Researcher: The target is a translation elongation factor-like protein from Candidatus Heimdallarchaeota archaeon, possibly a single domain of it. The site spans several strands and their adjoining loops, and the binder is an antibody Fv.

The target sequence is: MLAEEKVGEVFKFFAEPSVAAINVSDEIKIGDEIQFLGATTCFKMKVKSMEIEGESVEKVTAGQKVGIKVPERVRPNDEVYRVTE

The starting antibody is: VH: QVQLVQSGAEVKKPGSSVKVSCKASGGSIRSFAVSWVRQAPGQGLEWMGWILAAFGRTNYAQKFQGRVIITADESSNTAYMELNSLKSEDTAVYYCAKNLNEKSDLGVIRTLMALDIWGQGTMVTVSS VL: DIVLTQTPLSLPVSLGDQASISCRSSQSLLDDNGYTYLHWYLQKPGQSPKLLIYKVSNRLSGVPDRFSGSGSGTDFTLKISRVEAEDLGVYFCSQGGSDFTITFGAGTKLELK

Folding the sequences together gives this model.
Amino acid sequence: MLAEEKVGEVFKFFAEPSVAAINVSDEIKIGDEIQFLGATTCFKMKVKSMEIEGESVEKVTAGQKVGIKVPERVRPNDEVYRVTE
Amino acid sequence: QVQLVQSGAEVKKPGSSVKVSCKASGGSIRSFAVSWVRQAPGQGLEWMGWILAAFGRTNYAQKFQGRVIITADESSNTAYMELNSLKSEDTAVYYCAKNLNEKSDLGVIRTLMALDIWGQGTMVTVSS
Amino acid sequence: DIVLTQTPLSLPVSLGDQASISCRSSQSLLDDNGYTYLHWYLQKPGQSPKLLIYKVSNRLSGVPDRFSGSGSGTDFTLKISRVEAEDLGVYFCSQGGSDFTITFGAGTKLELK
């Protein structure tokens, strides 16, 4: 069975701005469709913006920490996948 | 529109296993979660577990943990439910069903634990 | 574990009647995001269950508007404003929240007097 590729893991959620802080394990770009998946989380969204340390970026790669605004609460250890469909 | 078609009825002996197939058409099994639900004759509905095939992720109801295995095969667009160590109380109709994908105004798609498309059901009879 | 208690278990009606089915949850079904995960299904004799309403009050496409759901917290109601023959069968409420499990009520049989 071929699974979608994991691109990161949530390490913190900032409730007021509704931002997921993600440890990136593979490339994420503006326009990618990503799935959040965890014990209480199952949704996908298009990446419309990303920030590193408050500055907008268009691409992130493994080892970086990125903030992405999310429509719902996510939790530490929620996984992030790139989806192809 | 997605349709789910299940394998035919089975008669099994206690202690054996059964594997029911659920073939999807009108959509890719990678695009939605598949749940399994059973209904003993004259009884209510019991959720057994689900699979999110695109991510290799499963979750099982506590009652069935250790006895149920839910899998999917992308190449045949088919989900499977295997129930081991069968007992007479496992006699039931077994359904596969698609979890509802709810799309928001902003294009966010959430997987809900509400089942919007159901297979026709597979009767499994466990008797000696 | 969440327990759903449906009342009544059997609801005799005449065609054209209003019908009302109750579902009570052992704990609140409201999640951290403000969603309430209470759903309703109809199972006609010899058929698979069919989803009617999700998240309390949202009718699935193709479900007639004579069906309405309401409620909050632990108490929920499905109403049918004018029962038709095609509405007869067993109604199940279910919860399916963010723990990604499903629990069903025991069912309410809507049947002719």

How do they meet?

Modeller: All structures and binding effects here are computed predictions, not experimental observations. Numbering runs sequentially along each chain; H: and L: mark the antibody's heavy and light chains, and unprefixed residues are the target's.

In CDR-H3, H:Ile109 and H:Thr111 form backbone hydrogen bonds with Lys44 and Cys42 on a target strand. In CDR-H2, H:Phe55 rests against Glu4, Gln35, Leu37, Tyr81 and Val83, while L:Phe100 in CDR-L3 covers Ala39 through Cys42. Salt bridges join H:Arg30 to Glu4, H:Arg57 to Glu79, H:Arg110 to Glu72, and L:Asp32 to Arg75. Each mutant is built on and compared with the best design so far, the parent sequence.

Researcher: What does L:p.Ser98Met do in CDR-L3?

Modeller: It ranks worse. Serine sits against Thr40, whereas methionine only grazes it, suggesting that the longer side chain fits poorly. A new salt bridge from L:Asp32 to Arg73 does not compensate.

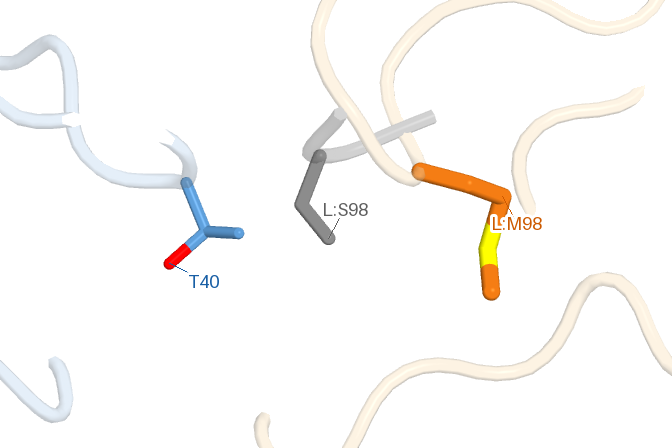
L:p.Ser98Met is shown beside Thr40, with the old side chain gray, the new one orange and the target residue blue. The close-ups each come from a single predicted structure, whose polar contacts are dashed; some don't hold up in repeat predictions, and the text doesn't count them.

Researcher: And H:p.Val108Leu in CDR-H3?

Modeller: Computed binding goes down. Leucine keeps valine's contacts with Phe43 and Pro71 and reaches Glu72, which also gains a hydrogen bond from L:Tyr35. These added contacts leave the loss unexplained.

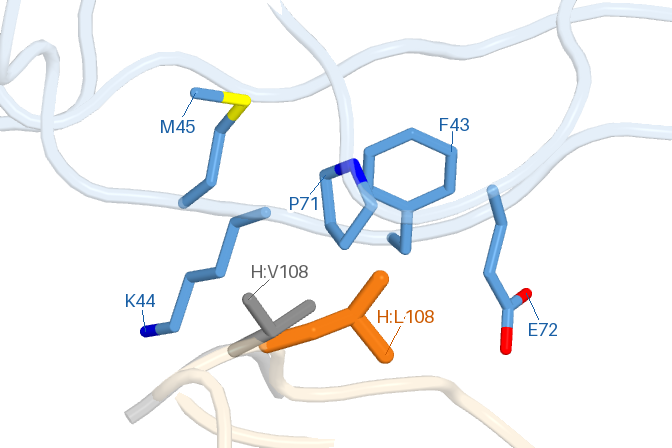
H:p.Val108Leu is shown with Phe43, Pro71 and Glu72.

Researcher: How does L:p.Tyr35Ser in CDR-L1 fare?

Modeller: It is predicted to be harmless, and the parent sequence stays. Tyrosine only brushes Glu72, and serine has no lasting contact. Nearby, L:Asn33 trades its hydrogen bond to the Arg73 backbone for one to Glu72. The ring appears dispensable.

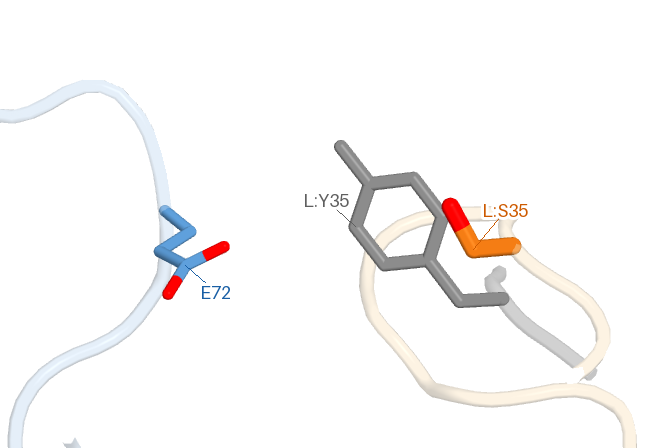
L:p.Tyr35Ser is shown beside Glu72.

Researcher: What about L:p.Tyr37Asn/L:p.Phe100Leu, in CDR-L1 and CDR-L3?

Modeller: This is a predicted gain, and the mutant becomes the parent sequence. Neither residue at L:37 contacts the target steadily. L:Leu100 retains the ring's packing against Ala39 and Thr40 but not Thr41 and Cys42. L:Asp32 now leans on Arg73, and L:Ser98 loses its packing with Thr40. The contacts do not reveal which edit helps.

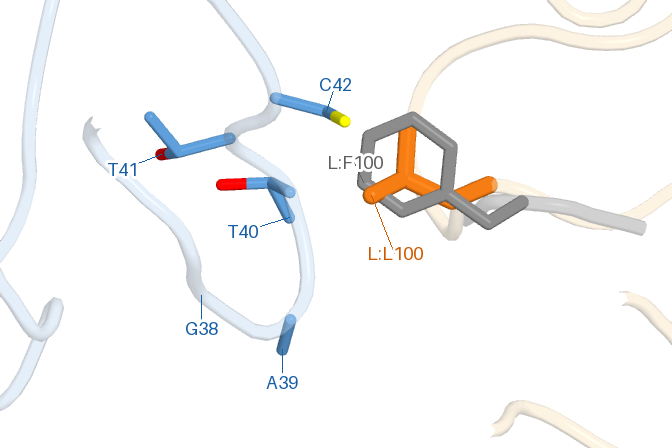
L:p.Phe100Leu is shown with Gly38 through Cys42.

Researcher: What happens with H:p.Ile109Met/H:p.Thr111Phe in CDR-H3?

Modeller: It ranks far worse. Methionine preserves the backbone bond and packing with Lys44. Phenylalanine still touches Cys42 but loses threonine's backbone bond to it. A bulky ring may disrupt the strand pairing, though the two edits are not separated.

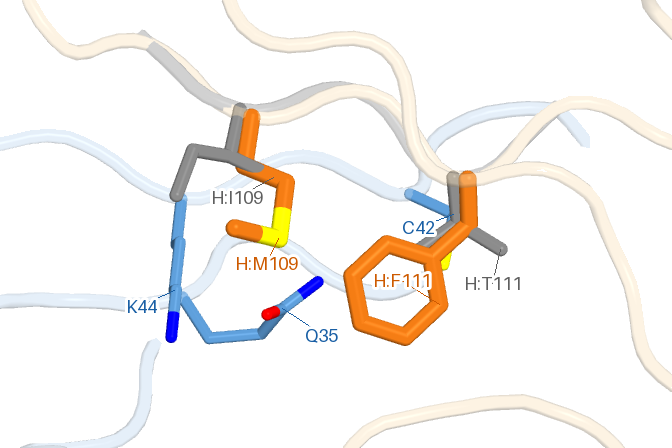
H:p.Ile109Met/H:p.Thr111Phe is shown with Gln35, Cys42 and Lys44.

Researcher: And H:p.Arg57Tyr/L:p.Asn33Trp, in CDR-H2 and CDR-L1?

Modeller: That mutant is inferior by the score. Tyrosine exchanges the Glu79 salt bridge for packing against Leu37. Tryptophan keeps contact with Glu72 and adds Phe43, but gives up the hydrogen bond to the Arg73 backbone. The added nonpolar contact seems a poor substitute for these polar links.

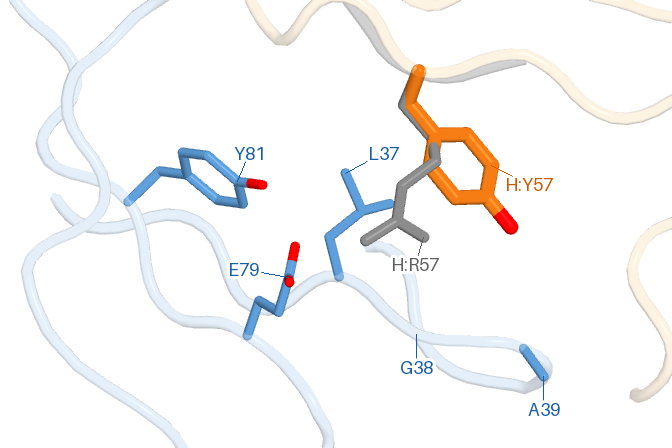
H:p.Arg57Tyr is shown with Leu37, Glu79 and Tyr81.

Researcher: What does L:p.Asp32Glu do in CDR-L1?

Modeller: Computed binding holds about level, so the edit is not kept. The longer acid retains the Arg75 salt bridge and adds one to Arg73, which aspartate already touches. Either acid appears to suit this basic patch.

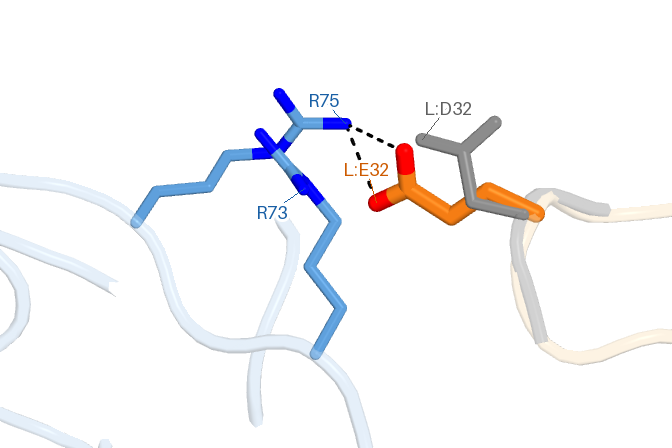
L:p.Asp32Glu is shown with Arg73 and Arg75.

Researcher: How about H:p.Arg30Glu/H:p.Val108Thr, in CDR-H1 and CDR-H3?

Modeller: The pair is predicted to be harmful. Reversing the charge at H:30 removes salt bridges to Glu4 and Glu85, and H:Ala54 loses its backbone bond to Glu4. Threonine keeps valine's contacts with Phe43 and Pro71, but brings a hydroxyl to a nonpolar patch. Either edit could contribute.

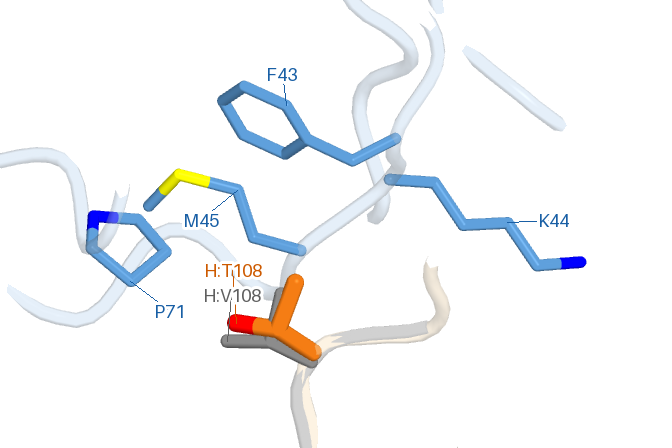
H:p.Val108Thr is shown with Phe43, Lys44, Met45 and Pro71.

Researcher: And H:p.Arg30Tyr/H:p.Ile109Gln, in the same loops?

Modeller: It is a predicted loss. Tyrosine forfeits the bridges to Glu4 and Glu85 and only skims Met1, while glutamine maintains the backbone bond and packing with Lys44. The missing positive charge is a plausible cause, shared with the previous mutant but isolated in neither.

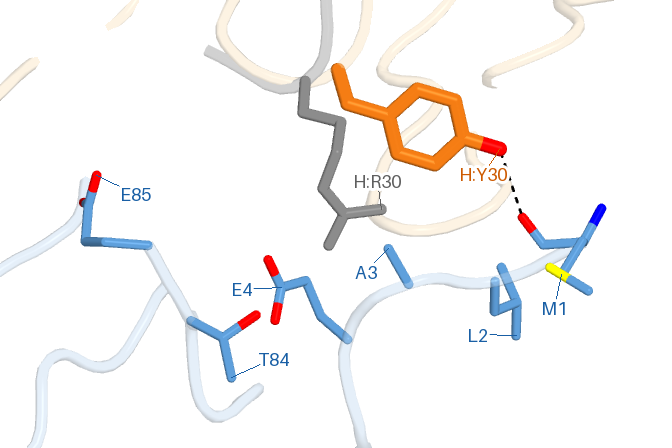
H:p.Arg30Tyr is shown with Met1, Glu4 and Glu85.

Researcher: What comes of H:p.Leu106Asp in CDR-H3?

Modeller: Computed binding goes up, and the edit joins the parent sequence. Both side chains make only marginal contact with Lys48. An acid may suit that lysine's surroundings better than a greasy leucine, but no salt bridge appears to support the idea.

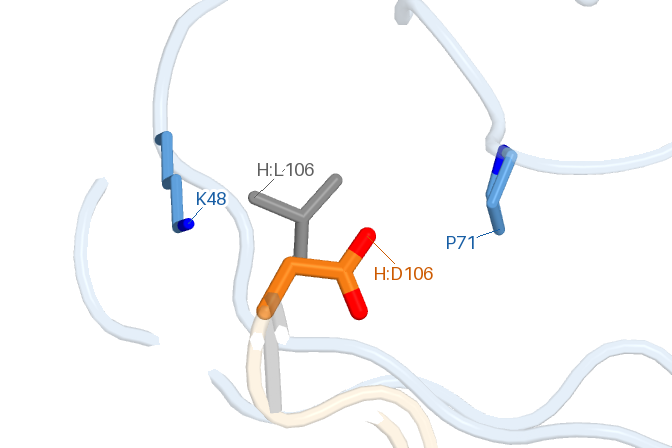
H:p.Leu106Asp is shown with Lys48 and Pro71.

Researcher: What about H:p.Ile109Thr, further along that loop?

Modeller: It ranks about the same and is not carried forward. The backbone bond and packing with Lys44 persist, as with methionine and glutamine. This position probably contributes mainly through its backbone.

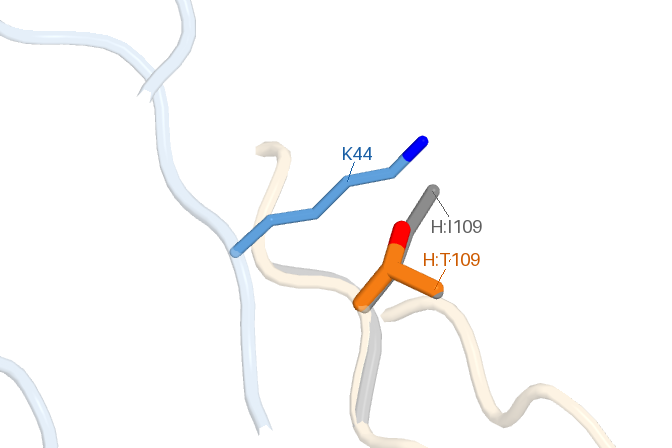
H:p.Ile109Thr is shown beside Lys44.

Researcher: How does H:p.Arg57Lys/L:p.Leu100His compare?

Modeller: It is comparable by the score, so the parent sequence stands. Lysine preserves the Glu79 salt bridge and adds a hydrogen bond to Tyr81. Histidine covers Ala39, Thr40 and Thr41, as leucine now does, and bonds to the Gly38 and Ala39 backbone. Both seem to fill the existing roles, with no net benefit from the extra bonds.

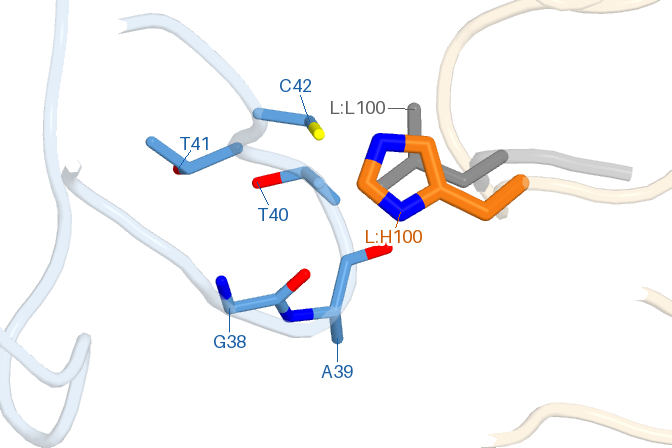
L:p.Leu100His is shown with Gly38 through Cys42.

Researcher: And the reversion L:p.Leu100Phe?

Modeller: It is predicted to be neutral, and leucine stays. The ring regains Cys42, while L:Asp32 loses its packing with Arg73. This hints that L:p.Tyr37Asn matters more in the earlier paired gain, perhaps by shaping the loops, although the background now differs.

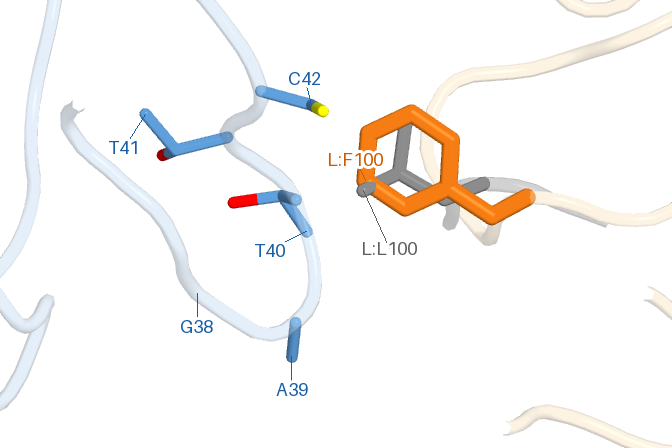
L:p.Leu100Phe is shown with Gly38 through Cys42.

Researcher: What does H:p.Ala54Lys/H:p.Arg110Ser do, in CDR-H2 and CDR-H3?

Modeller: It ranks worse. Lysine forms a salt bridge with Glu4, but loses alanine's backbone bond there and approaches the like-charged Lys44. Serine offers Glu72 a hydrogen bond in place of arginine's salt bridge and packing. Either exchange could be costly.

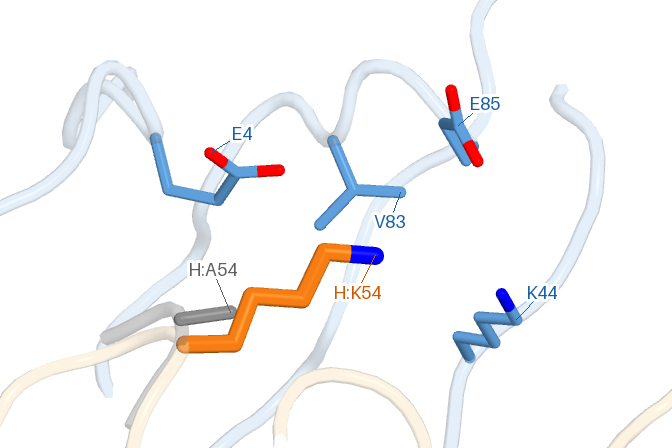
H:p.Ala54Lys is shown with Glu4, Lys44, Val83 and Glu85.

Researcher: And L:p.Asp99Pro in CDR-L3?

Modeller: This mutant is superior by the score and becomes the parent sequence. Proline, like aspartate, hardly meets Ala39 and Thr40. However, neighbouring L:Leu100 gains a backbone hydrogen bond with Ala39, and H:Trp50 and H:Leu52 settle against Cys42. Proline restricts the backbone, so it may hold the loop in a suitable shape.

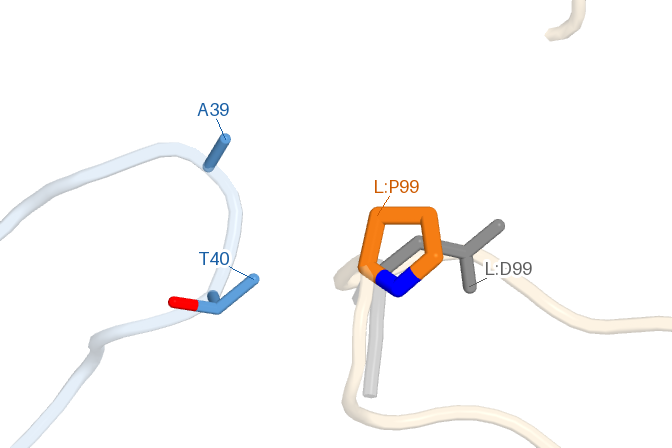
L:p.Asp99Pro is shown with Ala39 and Thr40.

Researcher: What happens with L:p.Asp32Trp/L:p.Leu100Glu?

Modeller: Computed binding goes down. Tryptophan lies against Arg73 and Arg75 but cannot replace aspartate's salt bridges to them. Glutamate loses leucine's backbone bond to Ala39 and its packing along Ala39 through Thr41. Two light-chain footholds change together, so neither edit alone takes the blame.

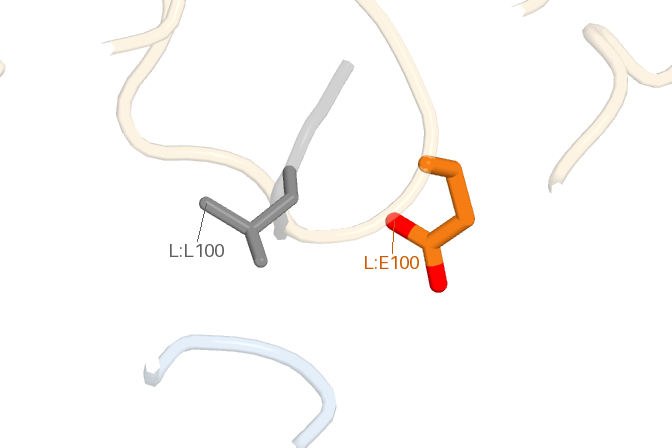
L:p.Leu100Glu is shown with the old binder laid onto the new pose and no target residue near enough to draw.

Researcher: How about H:p.Gly56Leu/L:p.Gly97Asp, in CDR-H2 and CDR-L3?

Modeller: The pair is predicted to be harmless, leaving the parent sequence unchanged. Leucine rests on Met1 and Ala3, where glycine only grazes Ala3, and L:97 remains at the fringe of Thr40. Extra packing at the target's N-terminus brings no evident benefit in this combination.

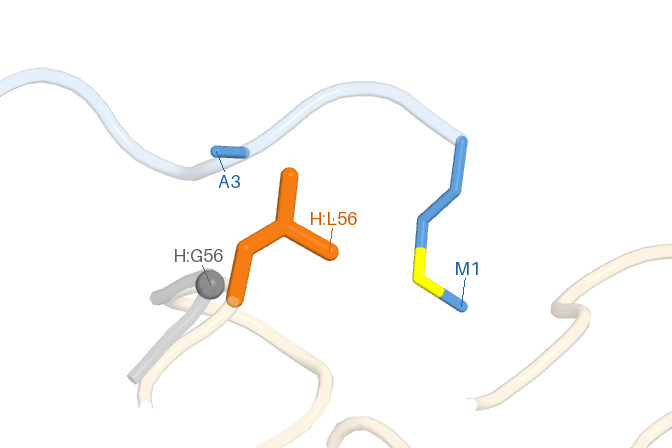
H:p.Gly56Leu is shown with Met1 and Ala3.

Researcher: Which design is best overall?

Modeller: It carries H:p.Leu106Asp/L:p.Tyr37Asn/L:p.Asp99Pro/L:p.Phe100Leu. It ranks far better than the start, and its interface is predicted with confidence.

Its sequence is: VH: QVQLVQSGAEVKKPGSSVKVSCKASGGSIRSFAVSWVRQAPGQGLEWMGWILAAFGRTNYAQKFQGRVIITADESSNTAYMELNSLKSEDTAVYYCAKNLNEKSDDGVIRTLMALDIWGQGTMVTVSS VL: DIVLTQTPLSLPVSLGDQASISCRSSQSLLDDNGYTNLHWYLQKPGQSPKLLIYKVSNRLSGVPDRFSGSGSGTDFTLKISRVEAEDLGVYFCSQGGSPLTITFGAGTKLELK

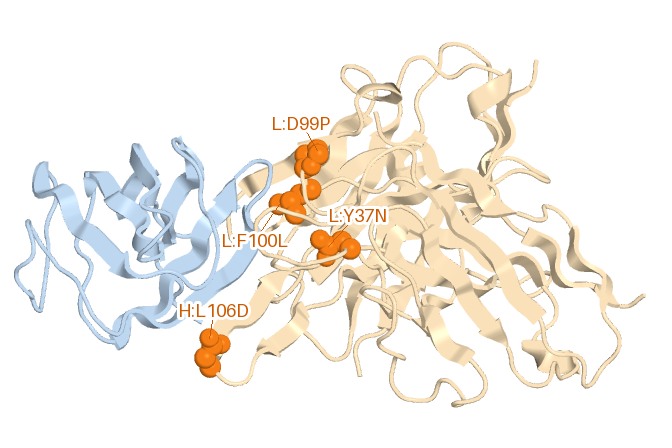
The whole final complex is shown with the target pale blue, the binder pale orange and the side chains that differ from the start as orange spheres.

Researcher: What does this target want from a binder?

Modeller: The predictions favor a set of backbone hydrogen bonds: H:109 to Lys44, H:Thr111 to Cys42, H:Ala54 to Glu4, and L:100 to Ala39. Packing comes from H:Phe55, which is never varied, from H:Trp50 and H:Leu52 on Cys42, and from a compact valine at H:108 against Phe43 and Pro71. Threonine is tolerated at H:109, and L:100 accepts leucine, phenylalanine or, in a paired mutant, histidine.

Around this core they favor complementary charges: arginine at H:30 and H:110 facing Glu4 and Glu72, arginine or lysine at H:57 facing Glu79, and an acid at L:32 facing Arg73 and Arg75. They also favor H:Asp106, L:Pro99 and probably L:Asn37, all with little or no direct contact.

The edits to avoid are methionine at L:98 and leucine at H:108. Paired mutants also caution against removing those charges, adding bulk at H:111, H:54 or L:33, and placing an acid at L:100.